Designing a minibinder against CcmA

The target is the cell shape determination protein CcmA from Bacillaceae, or possibly one domain of it.

Target sequence: MQIISGNKKEDLLIEKDALVIGSVEGDIKVLSGAKLHLTAKLIGNLHLSRHSIVSIQNNIIGNIYDSGATIEIVSGELHGEIIR

Starting binder: GIIPVIKLSKSALRILARLAFEHSRKKLDVTLSLDGRTYPVTSRVYRNRVELFAGDTTFIFEIKN

Co-folded model of the target and the binder:
């Protein structure tokens, strides 16, 4: 499991289970079989591979590109669309 | 030296504590990525804080007030 903390201005690749804290200005890609706990604000797009899982607990300013993931929006707002 | 302290919301700390505790029990690897560095860490979970040990450096995560 990976804990990613801070104010990131870069794209993130999530290859294994992760907790992302703080903020992200960039895109996040979640690989198949990985679970992402996204407590950070995201300014960018979220790319979800088949059989990935995301728990969203903050605002996303961007789109979610869903290729067969499980998406749970626990809190926050999506300012964009879910594209399948 | 300096012990970095990171302030979190209550909900973020609860998730961190749960995941750190579960991974410790299952003897699964945990890493912390912070300030462009990645550390293999072990954890200690308290009621209102989590400590991550990265060799000689301890990162403290606690509730923002």
């Amino acid at each position: 499991m990976q804990i990613i903390s801070g104010n990131k201005k870069e794209d993130l690749l999530i290859e294994k289970d992760a907790l992302v804290i703080g903020s992200v200005e960039g895109d996040i890609k979640v690989l198949s079989g990985a679970k992402l706990h996204l407590t950070a604000k995201l300014i960018g797009n979220l790319h979800l591979s088949r059989h990935s899982i995301v728990s969203i607990q903050n605002n996303i300013i961007g789109n979610i590109y869903d290729s067969g993931a499980t998406i749970e929006i626990v809190s926050g707002e999506l300012h964009g669309e879910i594209i399948r | 030296g300096i012990i970095p302290v990171i302030k979190l919301s209550k909900s973020a700390l609860r998730i961190l504590a749960r995941l750190a505790f579960e991974h410790s029990r299952k003897k699964l690897d945990v890493t912390l990525s912070l300030d462009g560095r990645t550390y293999p860490v072990t954890s200690r979970v308290y009621r209102n804080r989590v400590e991550l040990f990265a060799g000689d450096t301890t990162f403290i995560f606690e509730i923002k007030n």

All structures and binding effects here are computed by a model, not measured.

The first step changes binder alanine 12 to serine, at a helix position that only grazes target Thr39. Would this be predicted to mature affinity? No, modelled affinity stays about flat, and the starting design remains the parent, the design on which changes are made. Ser12 grazes Thr39 too, suggesting that a small hydroxyl fits but adds little.

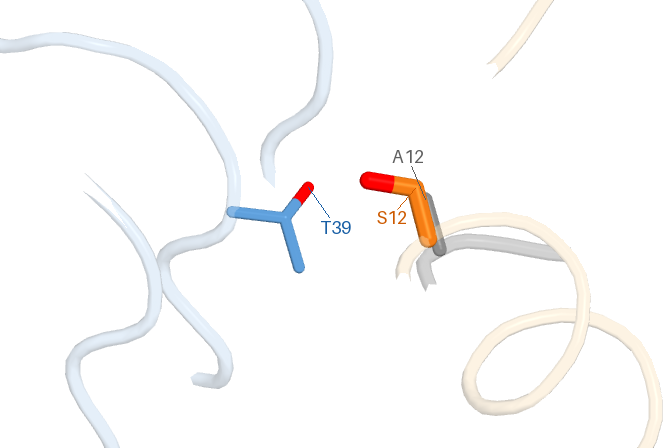
Binder alanine 12 to serine beside target Thr39, with the old side chain gray, the new one orange and the target blue. These views use one predicted model apiece and draw its polar contacts as dashes; the description keeps to bonds found in a majority of the models.

One step changes binder leucine 8 to valine, serine 11 to histidine, isoleucine 15 to aspartate and leucine 16 to histidine. Leu8 rests on target Ile21, Ser11 brushes target Gln57, Ile15 meets target His37 and Gln57, and Leu16 covers target Ile3 and Leu19. Does the combination improve predicted binding? No, it makes it far worse. The binder cannot be placed reliably. Putting polar groups against a largely hydrophobic surface is a plausible cause, though no single change can be blamed.

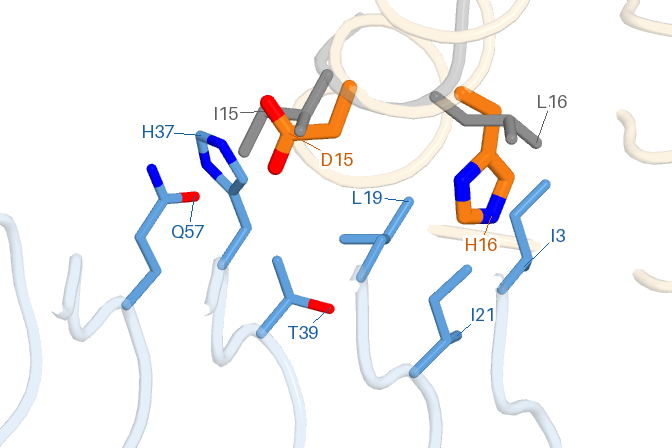
Binder leucine 16 to histidine and isoleucine 15 to aspartate, laid onto the parent's pose near target Ile3, Leu19, His37 and Gln57.

Binder Leu34, on the second strand, lies against target Ser5. Should changing leucine 34 to glutamine be avoided? Yes, predicted binding drops steeply. The pose becomes too uncertain to read contacts from, but a polar amide may be costly where a hydrocarbon was packed.

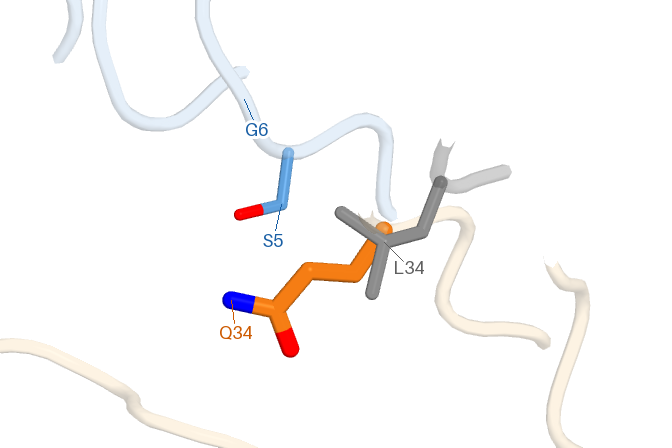
Binder leucine 34 to glutamine, with target Ser5 and Gly6.

Binder His23, on the helix, touches target Met1. If histidine 23 to tyrosine were the only difference from the parent, would computed binding remain the same? No, it would increase, and this variant becomes the parent. Tyr23 still touches Met1, and its larger, less polar ring probably covers the methionine better.

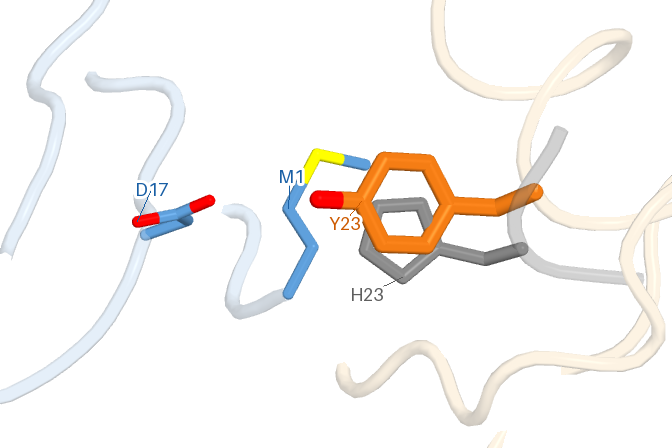
Binder histidine 23 to tyrosine, with target Met1 and Asp17.

On the binder's first strand, Leu8 rests on target Ile21. Would leucine 8 to isoleucine count as affinity maturation in the model? Yes, predicted affinity rises, and the change is carried forward. Ile8 keeps the Ile21 contact, while binder Phe61 now meets target Ser5. Branching closer to the backbone may let the neighboring side chains settle more snugly.

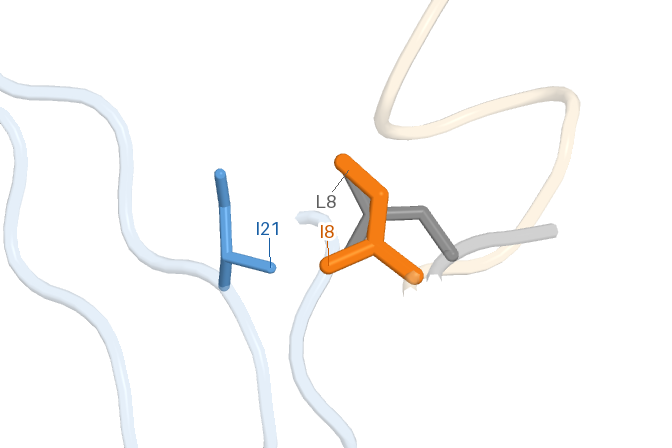
Binder leucine 8 to isoleucine beside target Ile21.

Binder Phe61 reaches target Ser5 from the sixth strand. Does phenylalanine 61 to leucine improve modelled binding? No, it weakens it. Leu61 only skims target Ile21. Binder Leu52 gains contact with target Ile3, but binder Leu19 parts from target Leu19, and binder Ser33 loses its hydrogen bond to target Gln2. The ring seems to fill space that leucine cannot.

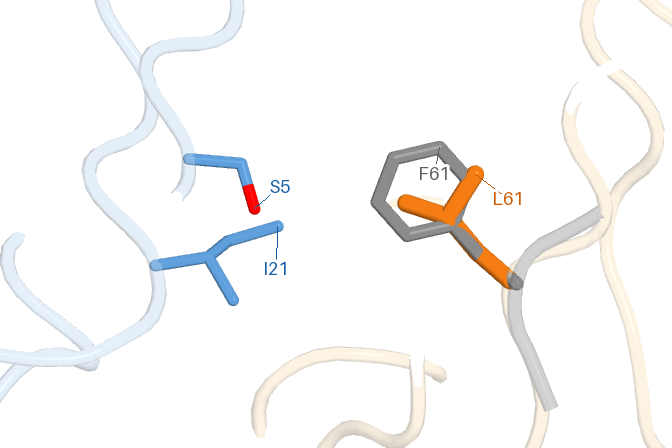
Binder phenylalanine 61 to leucine, with target Ser5 and Ile21.

In the parent, binder Ile15 lies against target Leu19, His37 and Gln57. Should isoleucine 15 to tryptophan be avoided? Yes, binding is expected to drop. Trp15 keeps His37 and Gln57 and hydrogen bonds to the latter, while binder Ala12 gains target Ile21. The contact from position 15 to target Leu19 disappears, however, and accommodating the bulky indole may cost more than the new contacts repay.

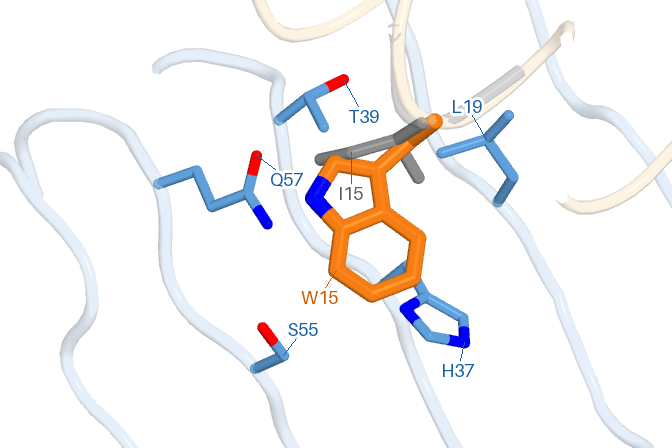
Binder isoleucine 15 to tryptophan, with target Leu19, His37, Thr39 and Gln57.

The binder's Leu19, on the helix, nestles among the target's Met1, Leu19 and His37. With leucine 19 to tyrosine as the sole change, would predicted binding hold steady? No, it would fall sharply. Tyr19 retains Met1 and His37 and hydrogen bonds to the histidine, but loses target Leu19. Binder Ser11 gains a hydrogen bond to target Gln57, while binder Ile15 and Val30 lose target Gln57 and Met1, respectively. The ring is probably too large for this site.

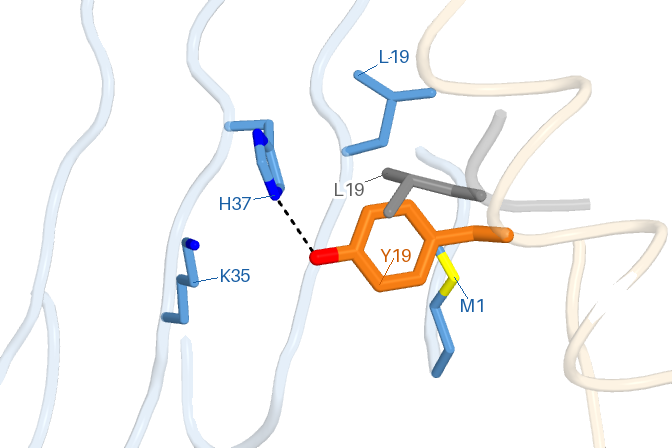
Binder leucine 19 to tyrosine among target Met1, Leu19, Lys35 and His37.

Binder Leu16 spans target Ile3 and Leu19 from the helix. Would leucine 16 to valine be expected to mature affinity? No, it severely erodes predicted affinity. Val16 touches target Leu19 and Ile21 but no longer Ile3. Leucine's extra reach likely matters, and valine is also less suited to a helix.

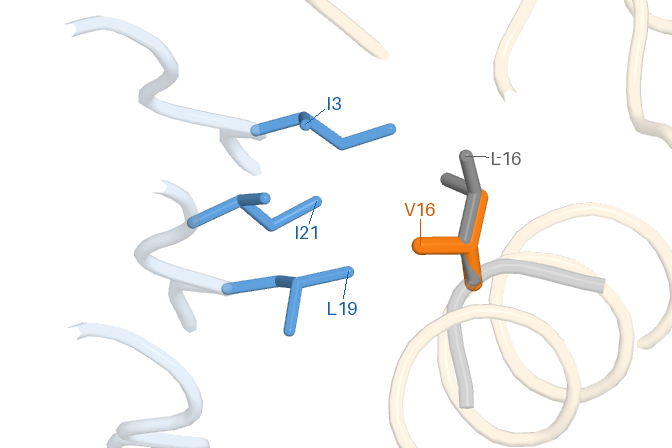
Binder leucine 16 to valine, with target Ile3, Leu19 and Ile21.

The parent's Leu19 still contacts target Met1, Leu19 and His37. Does leucine 19 to methionine improve computed binding? No, it makes it worse. Met19 keeps Met1 and His37 but misses target Leu19. Target Gln57 trades packing with binder Ile15 for a hydrogen bond to binder Ser11, and the bond between binder Ser33 and target Gln2 is lost. A flexible, unbranched chain may fill the site less well than leucine.

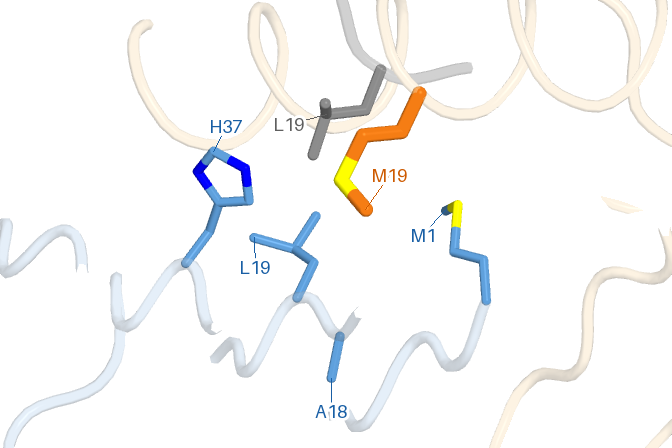
Binder leucine 19 to methionine among target Met1, Ala18, Leu19 and His37.

Binder Ala12 sits against target Thr39 in the current parent. Should alanine 12 to leucine be avoided? Yes, modelled binding drops by a large margin. Leu12 reaches target Ile21 as well as Thr39, but binder Ile8, Leu16 and Val30 lose target Ile21, Ile3 and Met1, respectively. Since serine is tolerated, the likely problem is size, with leucine wedging the surfaces apart.

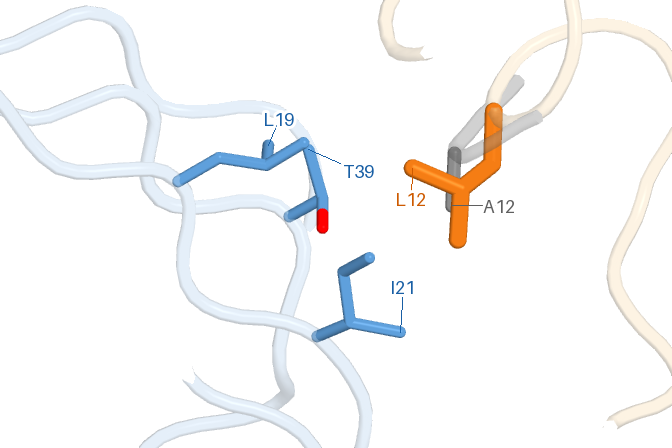
Binder alanine 12 to leucine, with target Leu19, Ile21 and Thr39.

The ring of binder Phe61 leans on target Ser5. If phenylalanine 61 to serine were the only change, would predicted binding stay the same? No, it would decrease greatly. The model finds no dependable arrangement of the complex. Together with the milder loss for leucine, this suggests that hydrophobic bulk here supports the interface, the binder's fold or both.

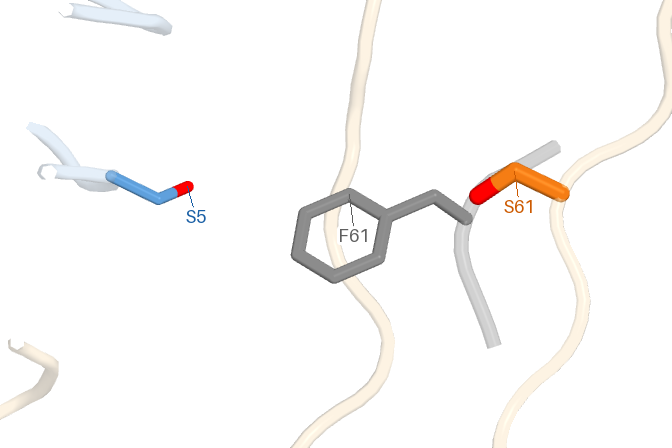
Binder phenylalanine 61 to serine, with target Ser5.

Another step changes binder proline 4 to lysine, serine 33 to aspartate, leucine 34 to tyrosine and phenylalanine 61 to lysine. Pro4, in a loop, has no lasting target contact, while Leu34 and Phe61 touch target Ser5. Ser33 hydrogen bonds to target Gln2, rests on target Ile4 and pairs its backbone with target Ile3 and Ser5. Would this set mature affinity in the model? No, computed affinity erodes badly.

Asp33 forms a salt bridge with target Lys8 and keeps Ile3 and Ile4, but loses its bonds to Gln2 and Ser5. Binder Lys61 hydrogen bonds to target Ser5, and binder Lys4 and Tyr34 make no consistent contact. The new polar links apparently cannot replace the lost strand pairing and packing, although the individual effects cannot be separated.

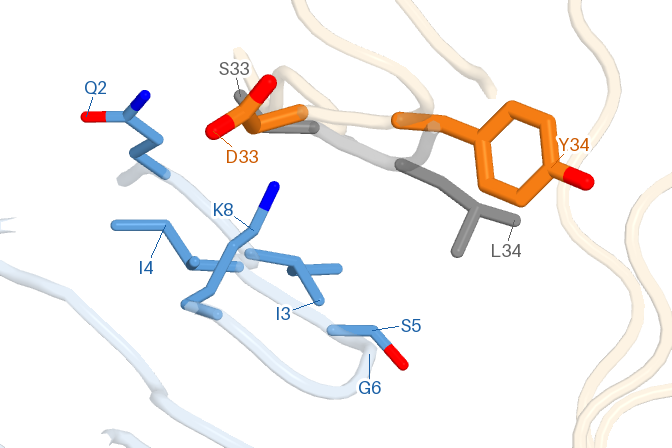
Binder serine 33 to aspartate and leucine 34 to tyrosine, with target Gln2 through Gly6 and Lys8.

Binder Ile15 contacts target Leu19, His37 and Gln57. Does isoleucine 15 to valine improve predicted binding? Yes, and the variant becomes the parent. Val15 keeps His37 and meets target Thr39 in place of Leu19 and Gln57. Given the loss with tryptophan, a compact side chain may let the helix sit more comfortably.

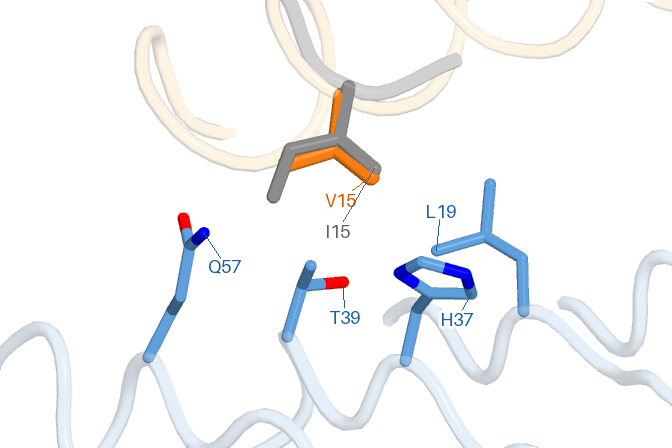
Binder isoleucine 15 to valine, with target Leu19, His37, Thr39 and Gln57.

In this parent too, binder Leu19 touches target Met1, Leu19 and His37. Should leucine 19 to glutamate be avoided? Not necessarily; it is predicted to be roughly neutral, and the parent keeps leucine. Glu19 retains Met1 and His37 but loses target Leu19, and binder Val30 leaves target Met1. A new hydrogen bond from binder Tyr23 to target Asp17 may offset these losses. The tyrosine and methionine variants do not gain that bond, though they also come from a different parent.

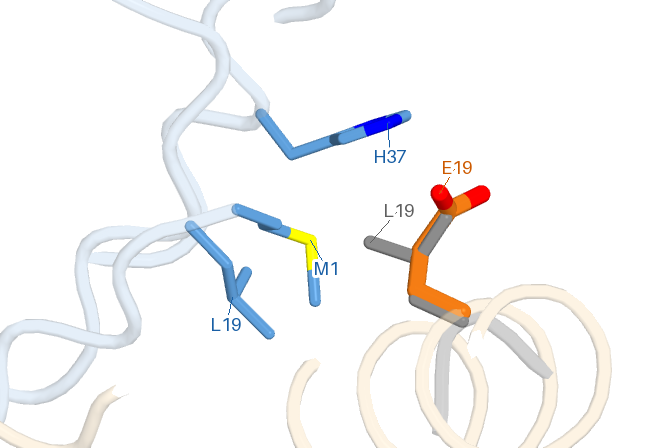
Binder leucine 19 to glutamate among target Met1, Leu19 and His37.

Binder Asp29, in a loop, shares a backbone hydrogen bond with target Met1. If aspartate 29 to proline were the only difference, would modelled binding remain the same? Yes, approximately, and the change is not kept. Pro29 preserves the bond. Proline has no amide hydrogen to donate, so the link presumably uses its carbonyl, which any residue can supply.

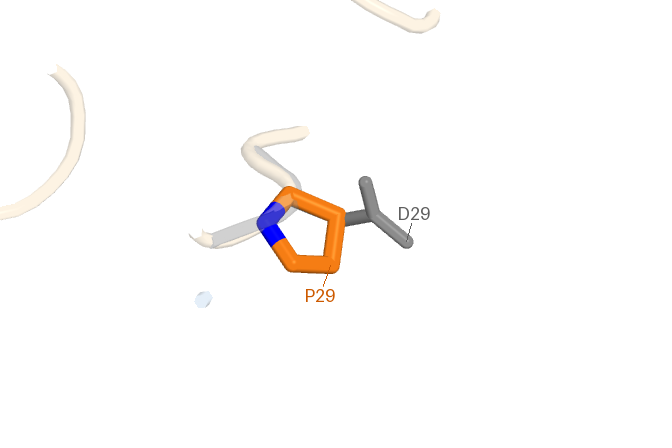
Binder aspartate 29 to proline, with no target residue near enough to be drawn.

The next step changes binder phenylalanine 21 to arginine on the helix, leucine 34 to isoleucine on the second strand, asparagine 48 to aspartate in a loop and alanine 54 to serine on the fifth strand. Only Leu34 consistently touches the target, at Ser5. Would these changes be predicted to mature affinity? Yes, computed affinity improves, and all four enter the parent. Ile34 still meets Ser5, and the other three remain without steady contacts. The contacts do not explain the gain, and no one change can take the credit.

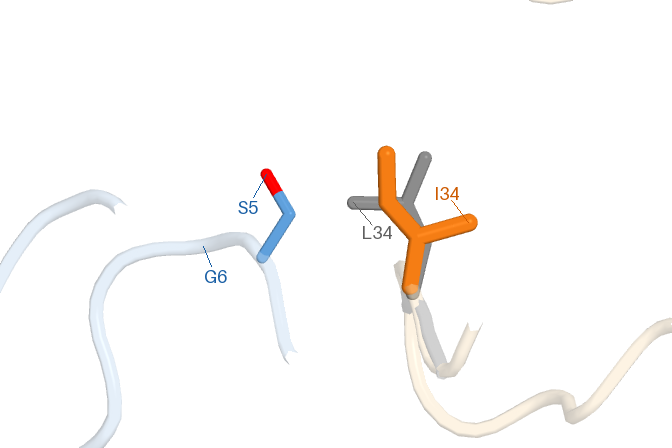
Binder leucine 34 to isoleucine, with target Ser5 and Gly6.

Binder Leu32, on the second strand, presses against target Ile3. Does leucine 32 to glutamine improve predicted binding? No, it makes it much worse. Gln32 only brushes target Ile3 and Ser5. Binder Thr31 gains a hydrogen bond to the backbone of target Met1, binder Leu52 reaches target Ile3, and binder Ser33 shifts its packing from target Ile4 to Gln2. Binder Val15 and Val30 lose target His37 and Met1, respectively. A polar group in this hydrophobic cluster probably unsettles both strand and helix.

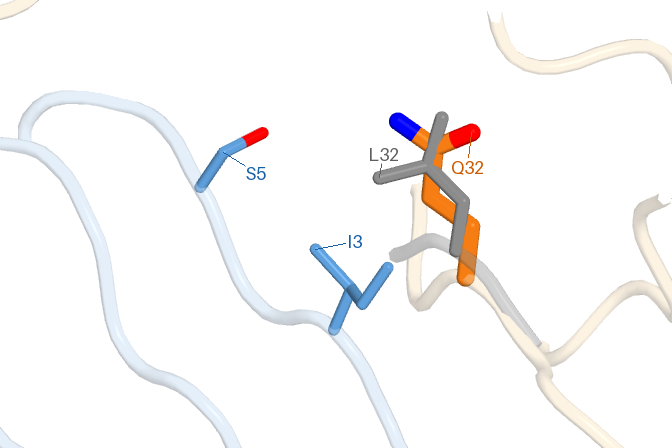
Binder leucine 32 to glutamine, with target Ile3 and Ser5.

The best design of the series differs from the start by carrying Ile8, Val15, Arg21, Tyr23, Ile34, Asp48 and Ser54. It is predicted to bind far better, with a confidently modelled interface.

Its sequence is: GIIPVIKISKSALRVLARLAREYSRKKLDVTLSIDGRTYPVTSRVYRDRVELFSGDTTFIFEIKN

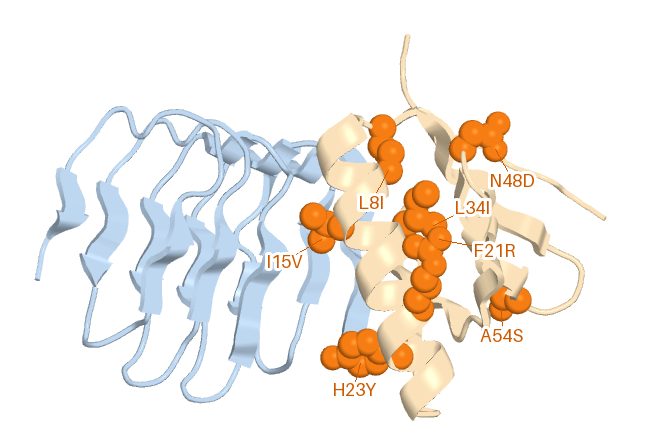
The final complex, with the target pale blue, the binder pale orange and side chains that differ from the start as orange spheres.

The predictions favor a binder that pairs a strand with the target's first strand and covers the neighboring side chains with a helix. Binder positions 29, 31 and 33 supply backbone hydrogen bonds to target Met1, Ile3 and Ser5, and position 29 tolerates proline. Hydrophobic side chains flank this pairing: binder Val30 and Leu32 on target Ile3, and binder Phe61 with isoleucine or leucine at 34 on target Ser5. Binder position 8 favors isoleucine against target Ile21.

On the binder's helix, the model prefers a small residue at 12 facing target Thr39, compact valine at 15 by target His37, leucine at 16 across target Ile3 and Leu19, and tyrosine at 23 over target Met1. Leucine suits binder position 19, though glutamate does about as well.

The predictions argue against bulky replacements at binder positions 12 and 15, tyrosine or methionine at 19, smaller side chains at 16 and 61, and glutamine at 32 or 34. In these models, an added hydrogen bond or salt bridge seldom makes up for disturbed packing.